Antibody recognition of a charged surface on holo-[acyl-carrier-protein] synthase

A protein surface crowded with both acids and bases poses a problem of placement: a charge that suits one residue may repel its neighbor, and every polar group that gives up water needs a new partner. This site on bacterial holo-[acyl-carrier-protein] synthase was such a surface, with arginines and carboxylates interspersed among nonpolar side chains on strands and helices. The binder was an antibody Fv, numbered here sequentially along each chain. All structures and outcomes below were predicted by computation, and none was measured.

Target sequence: MIIGIGVDVCDISRWEAAVQRHPGMVRKMLTHTEAVMPARSQAARFAAKEALYKALGGGEGLSWQDCEVVTDGEAVRFELRGSLARRAEELGVRRVHLSLTHDAGVAVAMVVCEG

Starting antibody: VH: QVQLVQSGAEVKKPGSSVKVSCKASGGIIRLYTISWVRQAPGQGLEWMGWIIPENGKTNYAQKFQGRVIITADESSNTAYMELNSLKSEDTAVYYCAKNPITLSSKPPPGLPTEFVIWGQGTMVTVSS VL: DIVLTQTPLSLPVSLGDQASISCRSSQSLLHSDGNTYLHWYLQKPGQSPKLLIYKVANRDSGVPDRFSGSGSGTDFTLKISRVEAEDLGVYFCSQSLQGPPITFGAGTKLELK

Predicted starting complex, target first:
Amino acid sequence: MIIGIGVDVCDISRWEAAVQRHPGMVRKMLTHTEAVMPARSQAARFAAKEALYKALGGGEGLSWQDCEVVTDGEAVRFELRGSLARRAEELGVRRVHLSLTHDAGVAVAMVVCEG
Amino acid sequence: QVQLVQSGAEVKKPGSSVKVSCKASGGIIRLYTISWVRQAPGQGLEWMGWIIPENGKTNYAQKFQGRVIITADESSNTAYMELNSLKSEDTAVYYCAKNPITLSSKPPPGLPTEFVIWGQGTMVTVSS
Amino acid sequence: DIVLTQTPLSLPVSLGDQASISCRSSQSLLHSDGNTYLHWYLQKPGQSPKLLIYKVANRDSGVPDRFSGSGSGTDFTLKISRVEAEDLGVYFCSQSLQGPPITFGAGTKLELK
Repeated sequence: MIIGIGVDVCDISRWEAAVQRHPGMVRKMLTHTEAVMPARSQAARFAAKEALYKALGGGEGLSWQDCEVVTDGEAVRFELRGSLARRAEELGVRRVHLSLTHDAGVAVAMVVCEG
Repeated sequence: QVQLVQSGAEVKKPGSSVKVSCKASGGIIRLYTISWVRQAPGQGLEWMGWIIPENGKTNYAQKFQGRVIITADESSNTAYMELNSLKSEDTAVYYCAKNPITLSSKPPPGLPTEFVIWGQGTMVTVSS
Repeated sequence: DIVLTQTPLSLPVSLGDQASISCRSSQSLLHSDGNTYLHWYLQKPGQSPKLLIYKVANRDSGVPDRFSGSGSGTDFTLKISRVEAEDLGVYFCSQSLQGPPITFGAGTKLELK
């Protein structure tokens, strides 16, 4: 059963500009490992987290630091902690599907939460 | 937030067995990886093994291989650690602990293994 | 097994001091996924260990910002910018690079002078 779906698009140049204007934003929204990645990868992770929050019914009361996007070769997954892990358990989520891509100066993420 | 609630203290004789429980109160144990870690009085932490309750797979530290059995019961939302052939050096506090949740449909090669939540500990004393 | 060596084993402090604890690994803790699997726990007297910092520098939820972690490869540091009474206890580093076995440092006792 599909519990929720989320999609998000992040313009890579706008992401870069926002990071330069507000360096604290990276510290708030990305983990240490994510924050040292190239801007393209950061933008993808931001889009992935936004898509996840949409799939879970919104991000109100959830910390960006409770979510980490981990890649190893072609494999990609979320690591869920704290309030985000609790929200997923309360909603009955048993699987999370994540797909990422980059093209035309944007990063796109799609998330499906399945119960 | 989930809490890992462990069974009470035990006093055992050498050669006997002990079985410690770890209930995932307010959570769903099937979604976790549960490790057991012990601490002898005045000593450091020692990882004993873990179980993935979803599929029942276990891994034991070589030191405990053949003496430890880690199980999980989804219906009672509880994991167990049984230690056989007890010796006085097995006197310790035994903790259960859980990792972050991944829920990935494509299992990655690495597992997140930091312990985000710990049980309160169970003292096991082995004496004659 | 991957050996973690903590220094010092005992760290006497006054409240308000800065404190620094070192953890050195027998091999690199950098994983192919880009994460470095080195974690820090605090065990206060009579309590279970509690996660402070995971993957080198990420503070767990609710951990004060006076705690910071740093390092790479084999050398790691936990810093406390201004020690408070609630920070007293034993600090353990831990690694989980290849899954099992998970190993811990011997601990560093942070105690009052």

At the outset, the third heavy-chain loop lay along the target's strands, while the first approached target E89. The light chain faced target H32, T33, D72 and their neighbors. Each candidate was made from the working design, the best found up to that point, and compared with it.

1. Heavy-chain T102I + light-chain D60E was predicted to be affinity-enhancing. Heavy-chain I102 lay against target R77, as the threonine had, offering a more hydrophobic surface to the arginine's aliphatic stem. Light-chain D60 had lacked a steady partner, whereas the longer glutamate reached target R81 and formed a salt bridge. Heavy-chain L103 also shifted its backbone hydrogen bond from target V96 to F78. Either change could have supplied the gain, and both entered the working design.

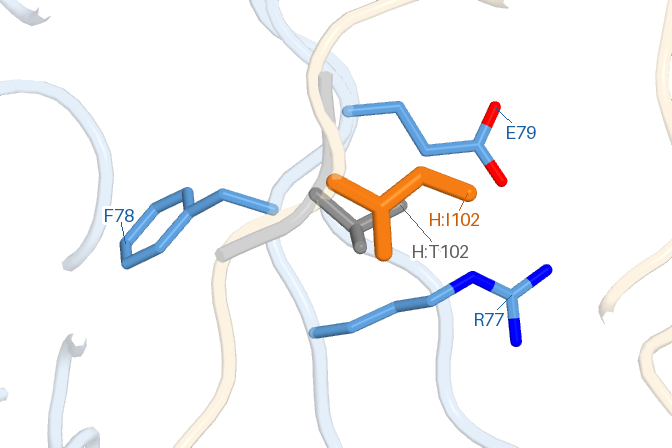
Heavy-chain T102I beside target R77, F78 and E79, with the old side chain in gray, the new one in orange and target residues in blue. Only one of the repeated predictions is pictured each time, with dashes for its possible hydrogen bonds; the text counts only contacts that most of the models share.

2. Light-chain D33T + N58L read as a probable large loss in affinity. Light-chain T33 still rested on target V70 and D72 but could not keep the aspartate's salt bridge to target R77, and the hydrogen bond from light-chain Y37 to that arginine also disappeared. Light-chain L58 gave up the asparagine's hydrogen bond to the backbone of target H32. Disrupted pairing around the arginine was a plausible cause, although the changes were not separated. Neither was kept.

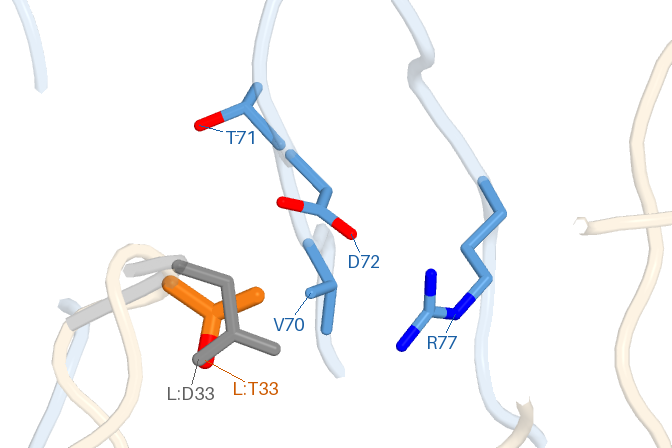
Light-chain D33T with target V70, T71, D72 and R77.

3. Heavy-chain R30D + light-chain S32L strongly disfavored binding in the model. Heavy-chain D30 replaced a like-charge encounter with target R94 by a salt bridge, ordinarily an attractive exchange. However, the arginine had also packed against that residue, and light-chain L32 lost the serine's hydrogen bond to target D72. Heavy-chain L31 came away from target E89 as well. The new ion pair apparently could not offset these losses, and the pair of changes was dropped.

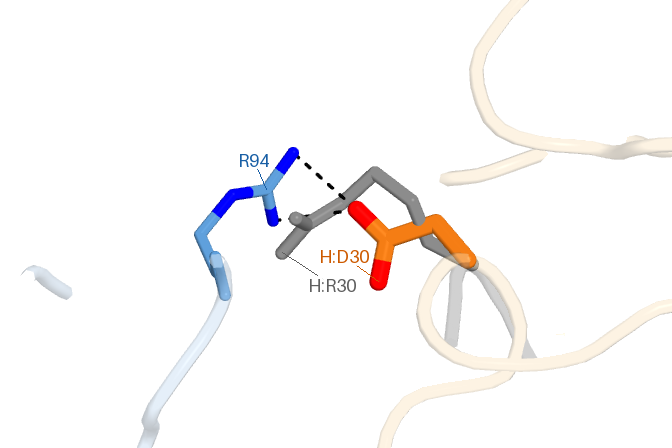
Heavy-chain R30D with target R94.

4. The heavy-chain K106R + light-chain N58V variant seemed, by prediction, to bind about as strongly as the working design. Lysine and arginine alike merely grazed target R95. Light-chain V58 lost the hydrogen bond to the backbone of target H32, and the bridge from light-chain E60 to target R81 lapsed. The first of these bonds thus looked dispensable, which cast more suspicion on light-chain D33T in candidate 2. The working design stayed as it was.

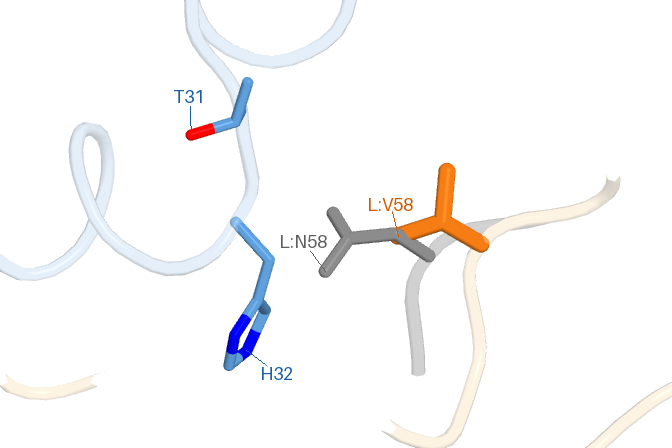
Light-chain N58V with target T31 and H32.

5. With heavy-chain E54D + L111I, the antibody was computed to bind about as well as the working design. The shorter heavy-chain D54 lost the salt bridge to target R95 and only brushed R94, while heavy-chain I111 lacked the leucine's contact with target R77. Heavy-chain L31 gained packing against target R94. That may have compensated, or the lost contacts may have been worth little, as is common for solvent-exposed ion pairs. Neither change was adopted.

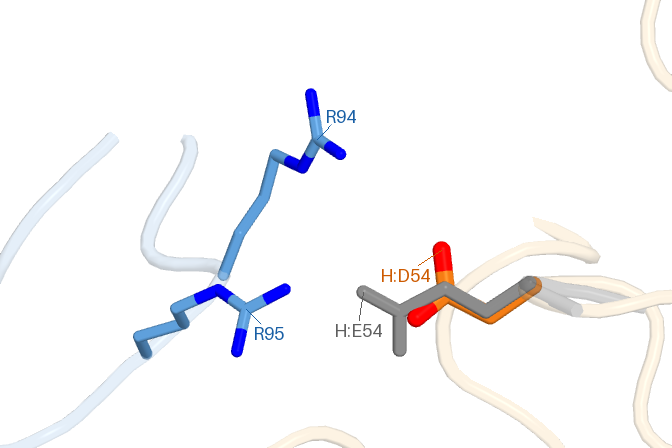
Heavy-chain E54D with target R94 and R95.

6. Heavy-chain V116Y + light-chain Y54L was expected to make the antibody a far weaker binder. Both positions bordered target R81: the valine had scarcely reached it, while the light-chain framework tyrosine had packed against it. Aromatic rings make good partners for arginine, so removing one could have been costly, as could crowding a new one into the valine's place. The variant could not be placed reliably on the target, leaving these explanations untested, and it was discarded.

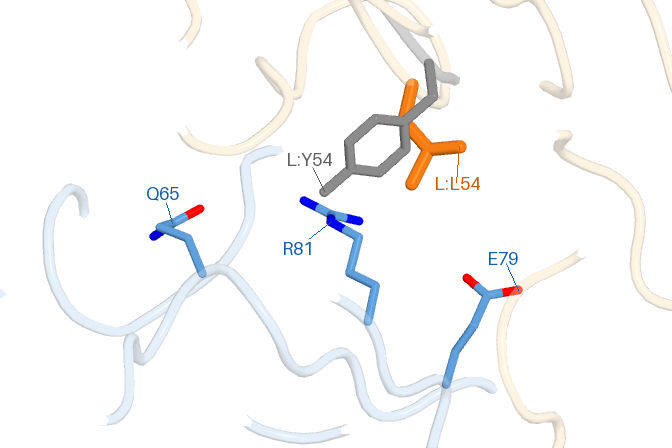
Light-chain Y54L with target Q65, E79 and R81.

7. Heavy-chain P107G + V116E was classed by the prediction as affinity-enhancing. Heavy-chain G107 retained only a trace of the proline's packing on target R95, and heavy-chain E116, like the valine, only skirted target R81. Elsewhere, heavy-chain E54 gained a salt bridge to target R94, while light-chain N58 lost its hydrogen bond to target H32. Glycine may have let the loop relax, and glutamate may have suited the nearby positive charge, but direct contacts explained little. Both changes were carried forward.

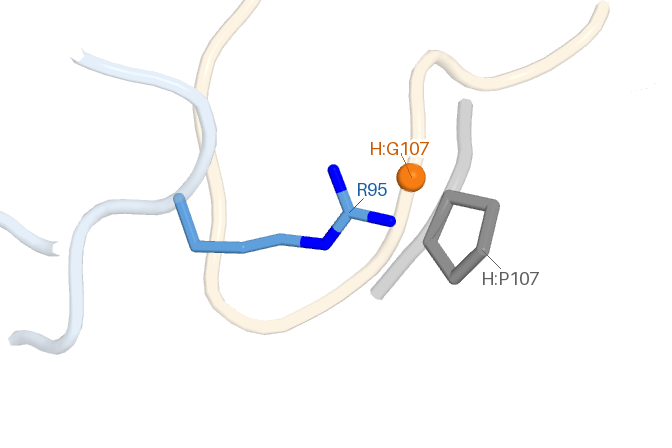
Heavy-chain P107G with target R95.

8. For heavy-chain G107Y + light-chain N35D, the computed verdict was a probable steep fall in affinity. The tyrosine found no lasting partner. Light-chain N35 had hydrogen-bonded to target T33 and E68; aspartate kept the bond to the threonine but set a negative charge beside the glutamate. Salt bridges from heavy-chain E54 to target R94 and from light-chain E60 to target R81 also vanished. Trading a donor for a repelling charge offered a likely explanation, though the tyrosine may have contributed. Both were set aside.

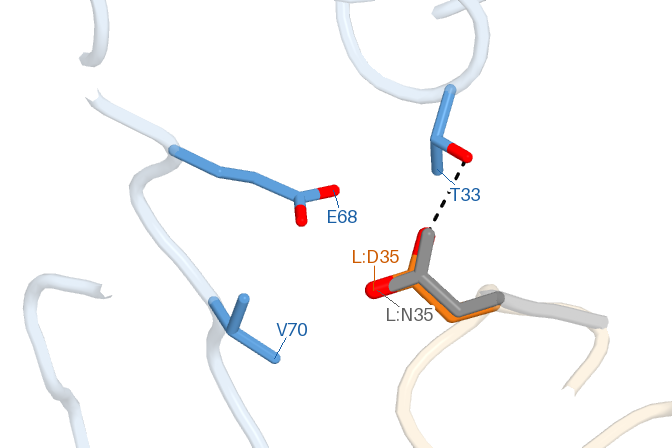
Light-chain N35D with target T33, E68 and V70.

9. Heavy-chain Y32K + light-chain D33Y weighed heavily against predicted binding. Heavy-chain Y32 had both packed against target E89 and hydrogen-bonded to it, a dual role that a flexible lysine might not fill despite its complementary charge. Light-chain Y33 removed the carboxylate that had paired with target R77 and added considerable bulk. No trustworthy complex emerged to show the new contacts, and the working design was retained.

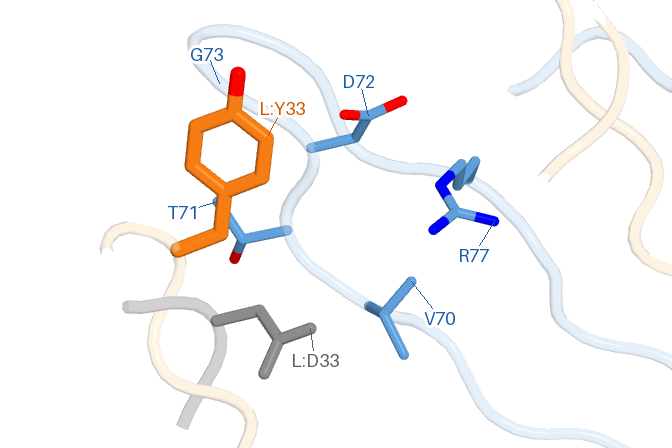
Light-chain D33Y with target V70, T71, D72, G73 and R77.

10. The heavy-chain G27T + light-chain Y37F variant appeared in the model to bind less strongly than the working design. Heavy-chain T27 made a hydrogen bond to target E89, which the glycine had hardly touched, but heavy-chain I28 and L31 lost their packing there and heavy-chain Y32 lost its hydrogen bond. Light-chain F37, lacking a hydroxyl, no longer bonded to target R77. One added bond seemed poor compensation for disturbing both regions, and neither change was retained.

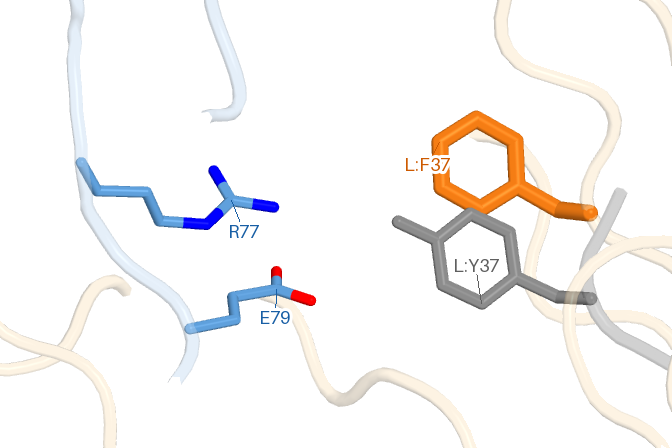
Light-chain Y37F with target R77 and E79.

11. On evaluation, heavy-chain T113R + light-chain N58T gave weaker predicted binding than the working design. Heavy-chain T113 had lightly touched target E79, but the arginine ended up near target R77, positive beside positive. Light-chain residue 58 made only glancing contacts before and after, and heavy-chain E54 lost its bridge to target R94. Repulsion was the more evident liability, though it was not isolated. The candidate was passed over.

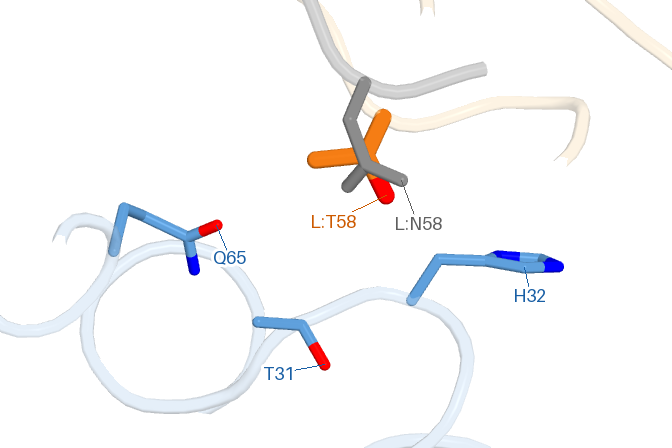
Light-chain N58T with target T31, H32 and Q65.

12. Heavy-chain L31T + S105T was predicted to leave the antibody much less able to bind. Heavy-chain T31 exchanged the leucine's packing on target E89 for a hydrogen bond. Heavy-chain T105 preserved the serine's backbone bond to target V96 and its packing on H97. Lost nonpolar coverage or strain from a branched side chain might have mattered, but the contacts did not account for so large a decline. Neither change was kept.

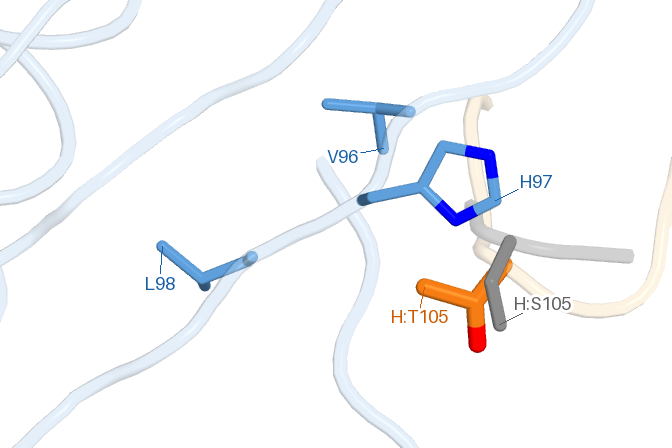
Heavy-chain S105T with target V96, H97 and L98.

13. Heavy-chain L103E + light-chain N35H + Y54I was computed to be sharply affinity-reducing. Heavy-chain L103 had nestled against target L80 and V96, where burying a carboxylate would be expensive. The light-chain changes replaced the amide that bonded to target T33 and E68 and the ring that lay against target R81. With no dependable pose for the variant, the blame could not be apportioned, and all three were rejected.

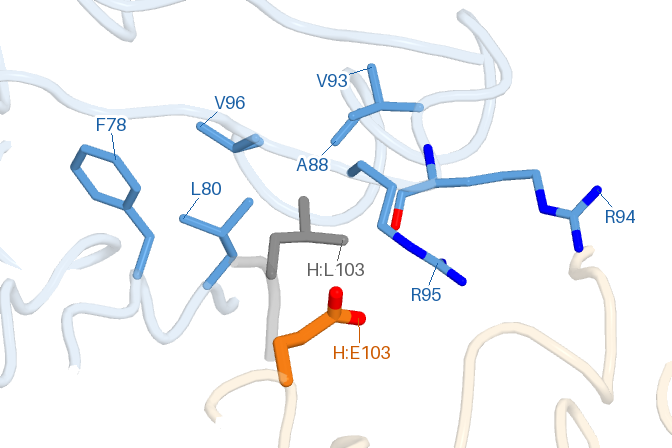
Heavy-chain L103E, with the variant laid onto the earlier design's pose, among target F78, L80, A88, V93, R94, R95 and V96.

14. Heavy-chain T113P + E114D + light-chain V56F read as a probable gain in affinity. Heavy-chain P113 remained in marginal contact with target E79, and heavy-chain D114 kept the salt bridge to target R81 on a shorter side chain. Light-chain F56 packed against target H32, where valine had made no sustained contact. This aromatic contact was the clearest addition, although proline and aspartate might have helped by limiting loop motion. All three joined the working design.

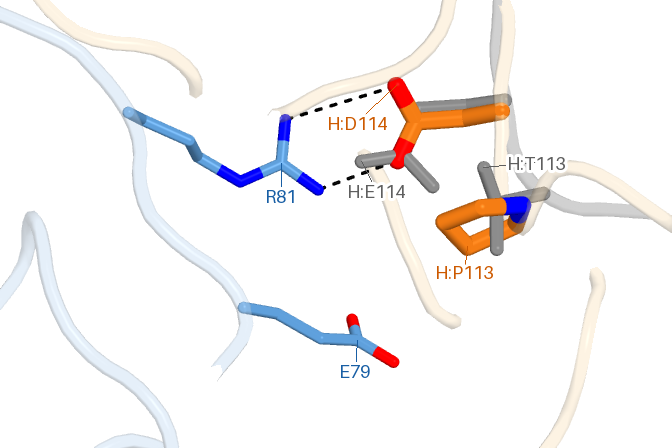
Heavy-chain E114D and T113P with target E79 and R81.

Candidate 14 was the best design overall, with a confidently modelled interface and far stronger predicted binding than the start. It carried heavy-chain T102I + P107G + T113P + E114D + V116E and light-chain V56F + D60E.

Final antibody: VH: QVQLVQSGAEVKKPGSSVKVSCKASGGIIRLYTISWVRQAPGQGLEWMGWIIPENGKTNYAQKFQGRVIITADESSNTAYMELNSLKSEDTAVYYCAKNPIILSSKGPPGLPPDFEIWGQGTMVTVSS VL: DIVLTQTPLSLPVSLGDQASISCRSSQSLLHSDGNTYLHWYLQKPGQSPKLLIYKFANRESGVPDRFSGSGSGTDFTLKISRVEAEDLGVYFCSQSLQGPPITFGAGTKLELK

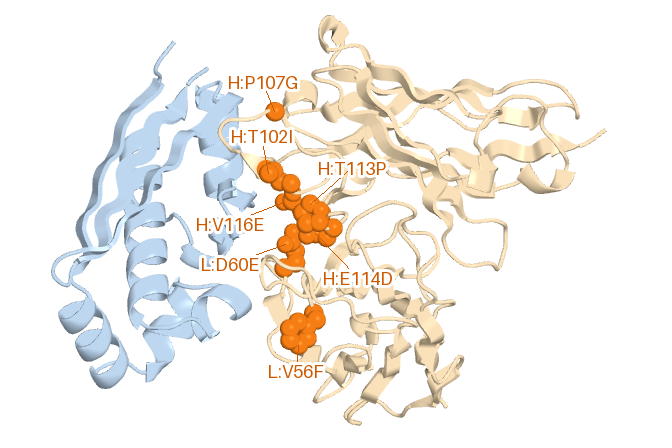
The final complex, with the target in pale blue, the antibody in pale orange and side chains that differ from the start as orange spheres.

Because changes always came in groups, the preferences at single positions remained inferences. The predictions favored a core in which heavy-chain residues 101 to 105 made backbone hydrogen bonds to target F78, L80 and V96, with leucine at heavy-chain 103 against the nonpolar patch. Around it, they favored acids and tyrosines at the target's arginines: light-chain D33 and Y37 for target R77, and heavy-chain D114 with light-chain E60 and Y54 for target R81. Target E89 suited packing from heavy-chain I28, L31 and Y32, together with that tyrosine's hydroxyl. Target D72 and E68 suited neutral donors at light-chain S32 and N35, and target H32 accepted an aromatic ring at light-chain 56.

The predictions disfavored designs that put an acid beside target E68 or in the nonpolar patch, brought a base near target R77, or removed the interfacial tyrosines. Even a new salt bridge or hydrogen bond did not improve predicted binding when established packing and polar contacts were surrendered alongside it.